# Editing a nanobody against a cAMP-binding protein from Eubacteriaceae

Target cAMP-binding protein: MVIREKHNACEECGFCTSSIPLLDGIPQEERREMLKSSPHLDMSEGDFLFYEGENVNTIWIIRKGTVKLTRSDIDGREQIVGIFSDSEAIWEGIFLKESVYPYSAVCMTDVSVCAVSMENFSRVLSDPRTARSIITLLSQKLHDANTRNILLATKSPAAKIAGLLVYHKERSRETHIALKLQDIAASLNLRPETVSRKLREFEKSGLITRAGKGKIDILDFEGLHGVYEAGRNEPSVGGEQNPKD

Starting nanobody, numbered sequentially along the chain: QVQLQESGGGLVQAGGSLRLSCAASGRTFSIPIFGWFRQAPGKEREFVAAIDAVTGNTKYVDSVKGRFTISRDNSKNTVYLEMNSLKPEDTAVYYCGAKRRRTPYVEFVEFYAYWGQGTQVTVSS

Folding the sequences together gives this model.
């Protein structure tokens, strides 16, 4: 892990001028000052951005890479409750008094992140333009959570997997979907064997291709979306769901 | 290798103050968590305080809350322990510890990868 306290990395990479949805409502100069005074971290795959029970006082803005929010269920299995990538931020808890993280954040790749303190962010919150931006983002987060609830209620494993891939493609600027088989299984509460089989079927049908380790390209977005939509109405429950131990 | 060097210990009368320093040197990587521990004669090394170099989150043992303050100067790669209202019970060798990664369990000795040689603090009555 490498921590940089100074703005120089931000000026060299241009990140403070790029599109960051959380910050888009903030005037450019205030955004630059906030990011300039914030630590920048270079982290490795498997490192913790934060851990369950840690006090929430930081806005984590991902410059590059992918982070999963995880928690163990009562059986010790990993549950993935969110995945975040380039230009996304983890910030919701800062508005709750005395909050702690209910999940850990783990790097799925090498990650570059900006750690904006609540104090630095609070200076821009008095601006009504910023406040309206945050309300819009909270509305979008609520919509996304409802979409994910519908996805998880889907019974068909094929539809679940198709829906997850579409969900991430629609919210990512990356050309590849960077999800390992075990992370797909953890996100959908499916057995890894079931996920592997359905991904192979999608490849044979020309819907996706696997571009190296843990990377998926969608070749036919409309076809894949159709798999999701068709499976939402399917009445039968397959035996391919995550089994009881 | 990371090397930790404590300084600022000494003899002080009860009610007095001391400021301990811990400077990190060696390889050019950042220390995410610093901790202060202390060991009185015949006793186990015990947790005093910790600070997260990124978030500024701190933790203290109950017996020093309100009297001790941990702080950092990232530009000098240095952490401080400001000790006020010192009591004879605070007499110990004080050790600076560093964790390799940002992980939980900042109060447990076994999760610290690097240690200084210690500095003696003696509080006379």
């Amino acid at each position: 892990m490498v921590i940089r306290e100074k703005h120089n990395a931000c000026e060299e990479c241009g990140f403070c001028t790029s599109s960051i949805p959380l910050l888009d409502g903030i005037p450019q100069e205030e955004r630059r000052e906030m990011l300039k005074s914030s630590p920048h971290l270079d982290m490795s795959e498997g490192d913790f951005l934060f851990y369950e029970g840690e006090n929430v006082n930081t806005i984590w803005i991902i410059r590059k890479g992918t982070v999963k929010l995880t928690r163990s269920d009562i059986d010790g299995r990993e549950q993935i409750v969110g995945i975040f990538s380039d230009s996304e931020a983890i910030w919701e808890g800062i508005f709750l008094k005395e909050s702690v993280y209910p999940y850990s954040a783990v790097c799925m790749t090498d990650v570059s992140v900006c750690a904006v303190s609540m104090e630095n962010f609070s200076r821009v919150l008095s601006d009504p333009r910023t406040a309206r931006s945050i309300i819009t983002l909270l509305s979008q987060k609520l919509h996304d959570a409802n979409t994910r609830n519908i996805l998880l209620a889907t019974k068909s494993p094929a539809a679940k997997i198709a829906g997850l891939l579409v969900y991430h493609k629609e919210r990512s600027r990356e050309t590849h979907i960077a999800l390992k088989l075990q992370d797909i299984a953890a996100s959908l509460n499916l057995r890894p064997e079931t996920v592997s089989r359905k991904l192979r079927e999608f490849e044979k049908s020309g819907l996706i291709t696997r571009a190296g380790k843990g990377k998926i390209d969608i070749l036919d977005f409309e076809g894949l979306h159709g798999v999701y939509e068709a499976g939402r109405n399917e009445p039968s429950v397959g035996g391919e769901q995550n089994p009881k131990d | 290798q990371v090397q930790l060097q404590e300084s600022g210990g000494g003899l002080v009368q009860a009610g007095g103050s001391l400021r301990l320093s811990c400077a990190a040197s060696g390889r050019t990587f950042s220390i995410p968590i610093f901790g202060w521990f202390r060991q009185a004669p015949g006793k186990e090394r015990e947790f005093v305080a910790a600070i997260d170099a990124v978030t500024g989150n701190t933790k203290y043992v109950d017996s020093v809350k309100g009297r001790f303050t941990i702080s950092r100067d990232n530009s000098k790669n240095t952490v401080y322990l400001e000790m006020n209202s010192l009591k004879p019970e605070d007499t110990a060798v004080y050790y600076c510890g560093a964790k390799r990664r940002r992980t939980p369990y900042v109060e447990f000795v076994e999760f610290y990868a690097y240690w200084g040689q210690g500095t003696q603090v003696t509080v006379s009555s």

All structures and binding effects described here were computed rather than measured, and they may be mistaken.

## 1. Mutant T55K

The T55K edit seemed to hurt predicted binding. In the starting design, T55 in the binder's CDR2 rested against target W60 and made a backbone hydrogen bond to target N57. With lysine there, the nanobody could not be placed reliably on the target. Threonine's short, branched side chain probably suited the space beside the tryptophan better than a long, flexible one. The starting design was kept.

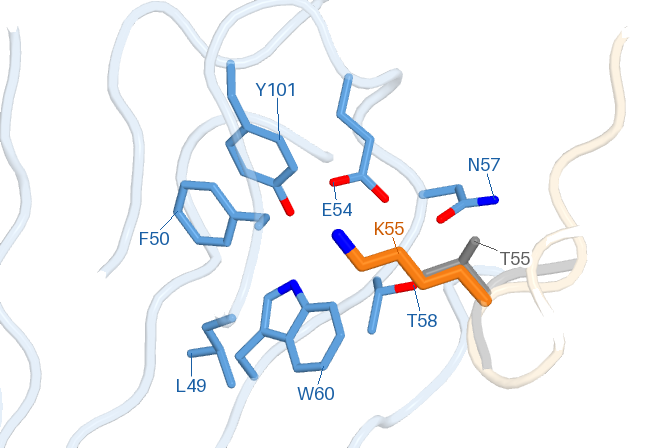
T55K superimposed on the earlier pose, with the old side chain in gray, the new one in orange and target residues, including E54, N57 and W60, in blue. Throughout, dashed lines are the polar contacts of just the one model drawn; the text counts only contacts that most of the models share.

## 2. Mutant P104L

According to the structural model, P104L decreased binding to the target. Binder P104, in CDR3, had lain against target Y51, whereas the leucine mutant had no dependable bound structure. Proline offers a compact ring to an aromatic neighbor and also restrains its own loop, and leucine may have been unable to replace either property. The edit was dropped.

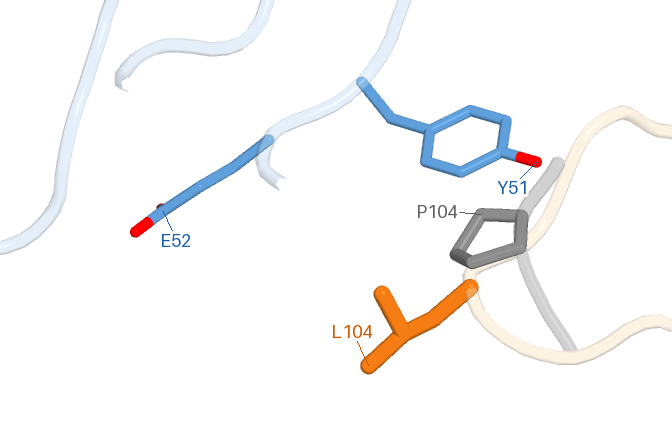
P104L superimposed on the earlier pose, beside target Y51 and E52.

## 3. Mutant F29N

Once F29N was made, the predicted interaction with the target was strengthened. Binder F29, in CDR1, had only grazed target M1, while N29 formed a backbone-to-backbone hydrogen bond with I3 in the target's N-terminal strand. Elsewhere, binder S30 no longer packed against target I3, nor binder N74 against target E5. A smaller, polar residue may have let CDR1 settle more favorably along the strand. This mutant became the best design so far.

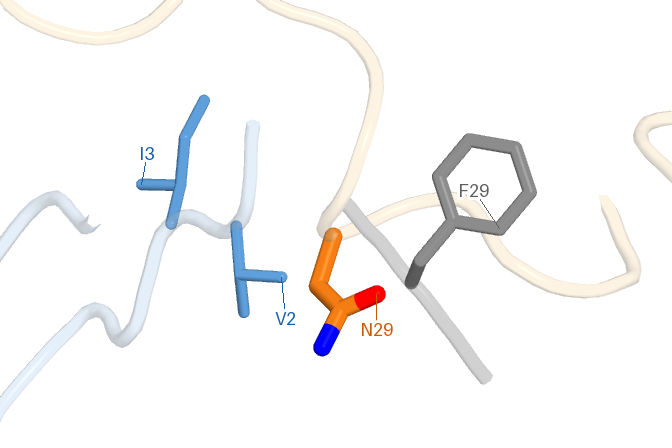
F29N beside target V2 and I3, with the previous binder superimposed on the new pose.

## 4. Mutant T55K

The T55K edit, now made alongside N29, seemed to hurt predicted binding severely. Binder T55 had still been packed against target W60, with its backbone bonded to target N57, and lysine again left the position of the nanobody uncertain. The improvement in CDR1 had evidently not made CDR2 more tolerant, so T55 was retained.

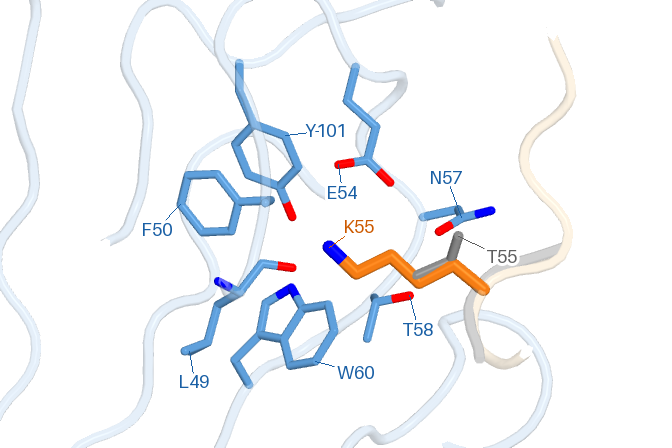
T55K superimposed on the earlier pose, among target residues including E54, N57, T58 and W60.

## 5. Mutant N29F/T103G

According to the structural model, N29F/T103G decreased binding to the target. The restored binder F29 packed against target V2 and kept the backbone hydrogen bond to target I3, so that bond did not require asparagine. In CDR3, T103 had brushed target F48 and Y51, and G103 brushed only Y51. These small differences did not explain the decline, and this mutant alone could not separate the two edits. The F29N design remained the best so far.

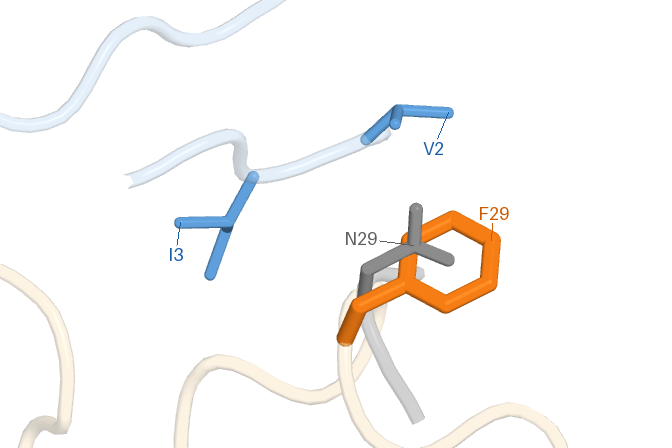
The N29F edit beside target V2 and I3.

## 6. Mutant N57S/T103V

Once N57S/T103V was made, the predicted interaction was badly undermined. Binder N57, in CDR2, had hydrogen-bonded to target E54, target N57 and the backbone of target N55, while binder T103 had made only glancing contact with target F48 and Y51. No reliable arrangement of the mutant complex emerged. Serine may have been too short to bridge the polar loop as asparagine had, although a contribution from the valine could not be excluded. Neither edit was kept.

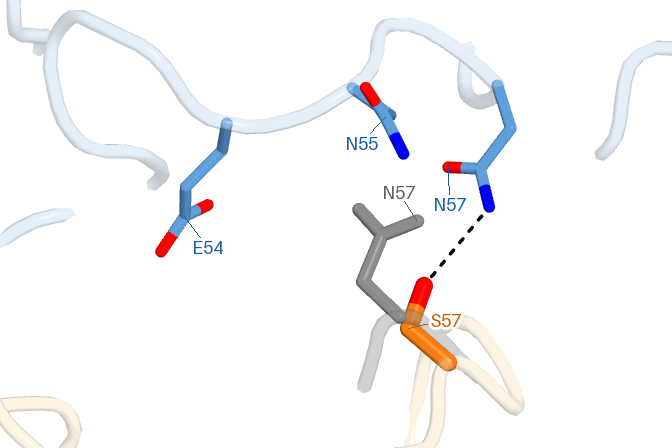
The N57S edit beside target E54, N55 and N57.

## 7. Mutant T103G

The T103G edit seemed to help predicted binding. Like the threonine before it, binder G103 only skimmed target F48 and Y51, so the contacts did not account for the gain. Glycine permits backbone angles that a branched residue resists, and it may have eased the turn between binder R102 and P104. Since T103G helped on its own, the return to phenylalanine was the likelier cause of the decline in mutant 5. The best design so far now carried F29N/T103G.

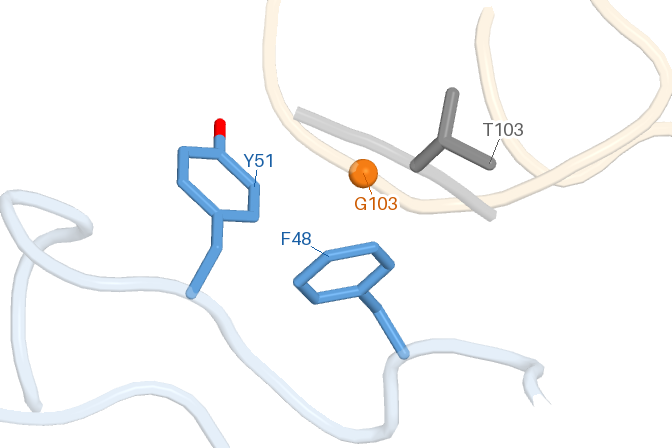
T103G beside target F48 and Y51.

## 8. Mutant P32A/K99S

According to the structural model, P32A/K99S increased binding to the target. In CDR1, P32 had packed against target M1 and I3, and A32 kept only the M1 contact. Binder position 99, in CDR3, had no lasting contact with the target as either lysine or serine.

The gains appeared at other binder positions. N29 added a hydrogen bond to the backbone of target I3, V54 packed against target M1, and R100 formed a backbone-to-backbone hydrogen bond with M1. A salt bridge between binder R72 and target E5 was lost. The smaller side chains may have let the loops close around the target's N-terminus, but neither edit could be credited individually. Both were carried forward with F29N/T103G.

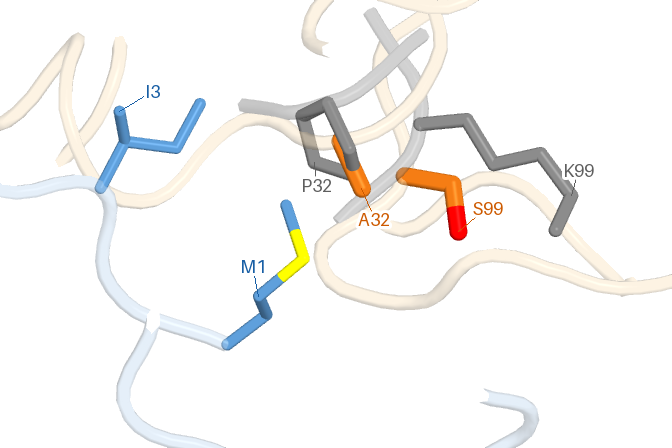
P32A/K99S with target M1 and I3.

## 9. Mutant N57L

Once N57L was made, the predicted interaction was greatly weakened. Leucine resembles asparagine in size, but its side chain could not reproduce the hydrogen bonds to target E54, N55 and N57, and it found no steady contact of its own. The nanobody shifted on the target, losing the added bond from N29 to the target I3 backbone and the packing of V54 against target M1. This suggested that binder N57 helped to position the whole interface, and it was retained.

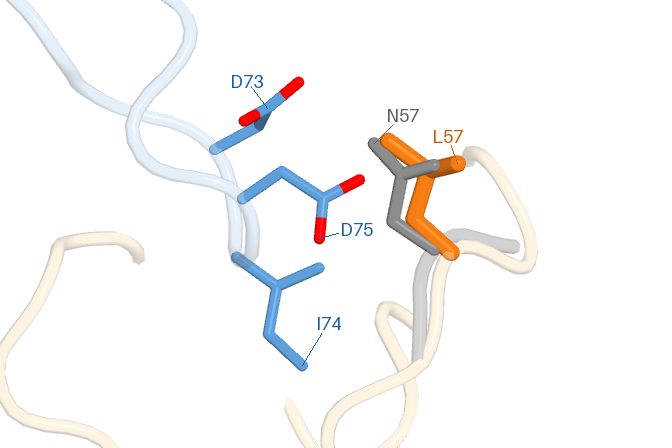
N57L with target D73, I74 and D75, the previous binder being superimposed on the new pose.

## 10. Mutant T55D

The T55D edit seemed to do serious harm to predicted binding. Where binder T55 had contacted target W60 and N57, aspartate yielded no trustworthy pose. It lacked threonine's methyl group and would have brought negative charge near target E54. As both a positive and a negative replacement had now fared poorly, loss of threonine's fit against W60 was the simplest shared explanation. The edit was discarded.

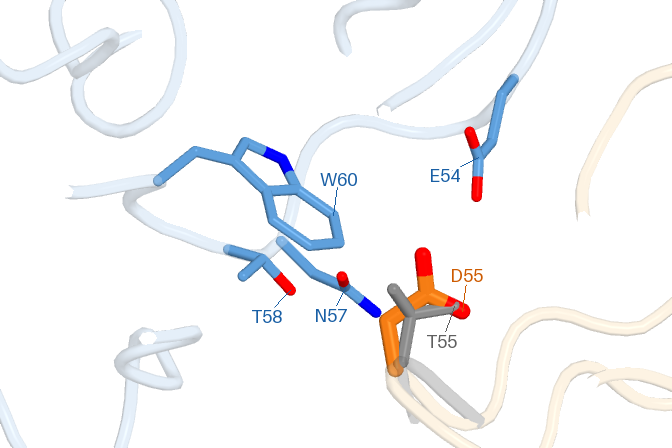
T55D superimposed on the earlier pose, beside target E54, N57, T58 and W60.

## 11. Mutant T55Q/G103W

According to the structural model, T55Q/G103W sharply decreased binding to the target. Binder T55 had packed against target W60 and G103 had lightly touched target F48 and Y51, but the mutant's contacts could not be established. Glutamine was neutral yet longer than threonine, and tryptophan put the largest side chain where the smallest had been favored. Either could have disturbed the fit, and neither was adopted.

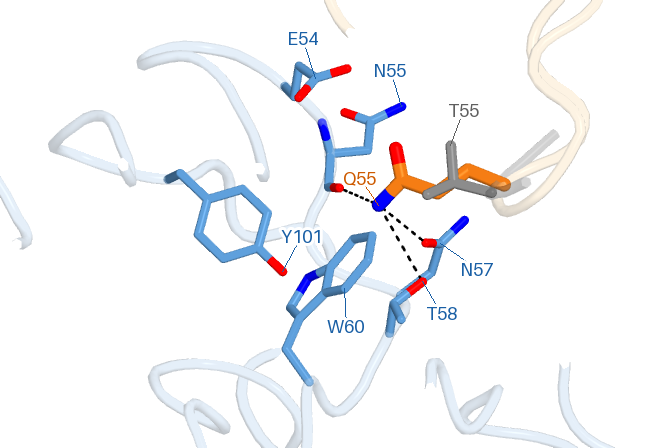
The T55Q edit among target residues including N55, N57 and W60.

## 12. Mutant N57D/P104I

Once N57D/P104I was made, the predicted interaction was heavily undermined. Binder N57 had been bonded to target E54, N55 and N57, and binder P104 had rested on target F48 and Y51. The mutant could not be positioned with any certainty. Aspartate removed a hydrogen-bond donor, while isoleucine, like leucine earlier, removed the proline ring. Their separate effects were unresolved, and the best design so far was unchanged.

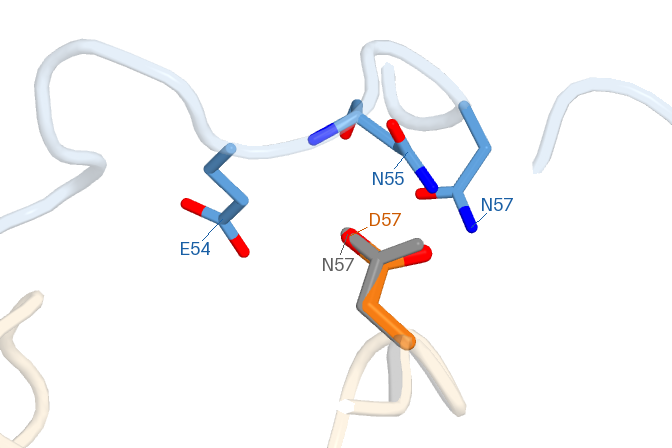
The N57D edit superimposed on the earlier pose, beside target E54, N55 and N57.

## 13. Mutant R102F

The R102F edit seemed to hurt predicted binding a great deal. Binder R102, in CDR3, had packed against target M1 and W60, hydrogen-bonded to the backbone of target L49 and formed a salt bridge with target E54. Phenylalanine gave no convincing bound structure. Its ring could offer nonpolar surface, but the site apparently needed arginine's combination of a long aliphatic stem and a charged, hydrogen-donating tip. R102 was kept.

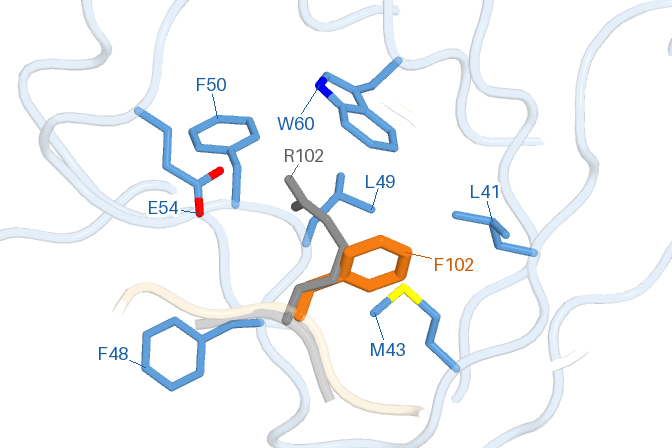
R102F among target residues including L49, E54 and W60.

## 14. Mutant N57D

According to the structural model, N57D alone greatly decreased binding to the target. The hydrogen bonds from binder N57 to the target loop gave way to a close approach between the new carboxylate and the similarly charged target E54. Hydrogen bonds were also lost between binder N29 and the target I3 backbone, binder T55 and target N57, and binder R100 and target M1.

Aspartate has nearly the shape of asparagine, so the loss of the amide donor and the added repulsion were the likely causes. This edit could by itself have accounted for the outcome of mutant 12, and it was not carried forward.

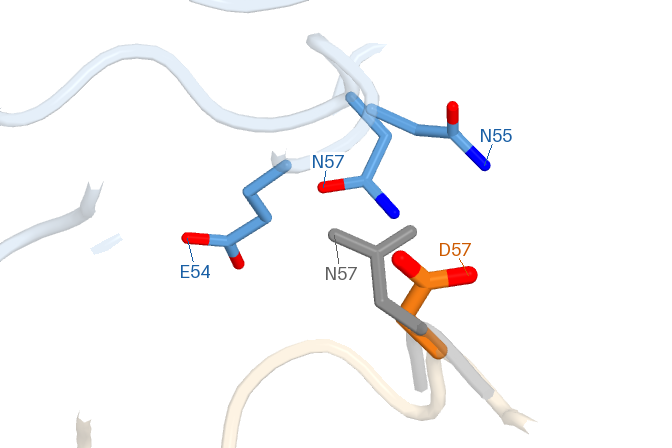
N57D beside target E54, N55 and N57.

## 15. Mutant T55K/G103R

Once T55K/G103R was made, the predicted interaction was much weakened. Long, positive side chains replaced binder T55, which had contacted target W60 and N57, and binder G103, which had lain at the edge of target F48 and Y51. The resulting pose was too uncertain to interpret. Because T55K had already been harmful alone, this mutant revealed little about arginine at position 103. Both edits were set aside.

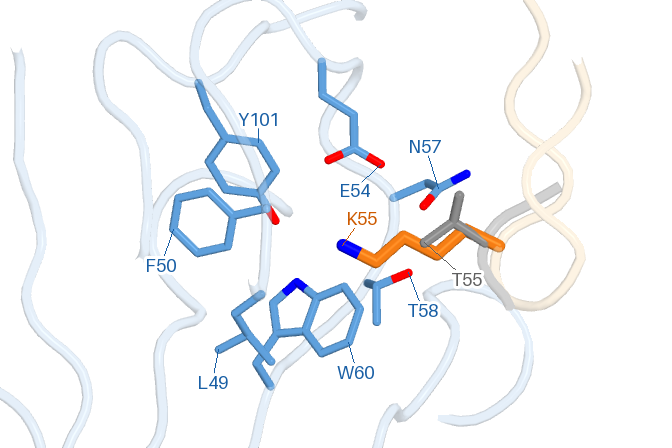
The T55K edit superimposed on the earlier pose, among target residues including E54, N57 and W60.

## The final design and the target's preferences

The best design overall was mutant 8, which carried F29N/P32A/K99S/T103G. It was predicted to bind far better than the starting nanobody, and its modelled interface was moderately confident.

Final nanobody: QVQLQESGGGLVQAGGSLRLSCAASGRTNSIAIFGWFRQAPGKEREFVAAIDAVTGNTKYVDSVKGRFTISRDNSKNTVYLEMNSLKPEDTAVYYCGASRRRGPYVEFVEFYAYWGQGTQVTVSS

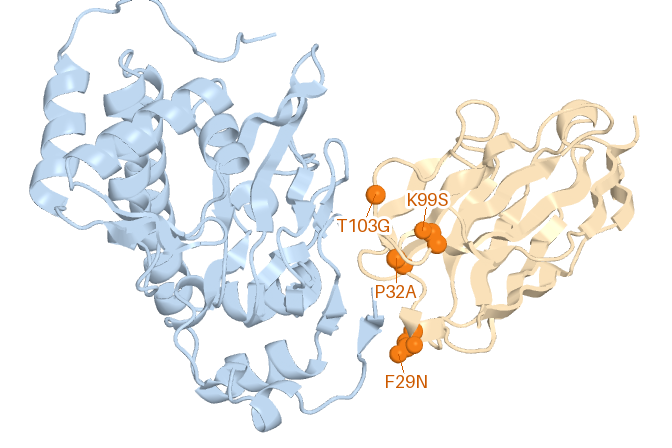
The final complex, with the target in pale blue, the binder in pale orange and the side chains that differ from the start as orange spheres.

The predictions favored a binder that engaged both the target's N-terminus and the surface around W60. At the N-terminus, binder N29 and R100 bonded to the backbone of target I3 and M1, respectively, and A32 packed against M1. Binder V54, which was never edited, supplied a small hydrophobic side chain against target M1, I3, L41 and W60. The edits that were kept all made side chains smaller at positions with little or peripheral contact: asparagine at 29, glycine at 103, and alanine at 32 paired with serine at 99.

At the core, the predictions favored the original binder residues: compact threonine at 55 against target W60, a neutral amide at 57 for the target's E54, N55 and N57 loop, arginine at 102 to combine packing with a salt bridge to E54, and proline at 104 against target F48 and Y51. They disfavored long or charged side chains at 55, a nonpolar or acidic one at 57, phenylalanine at 102 and replacement of the proline with a larger aliphatic residue. Binder D52 already lay close to target E54, and although its replacement was untested, the predictions argued against adding more negative charge there.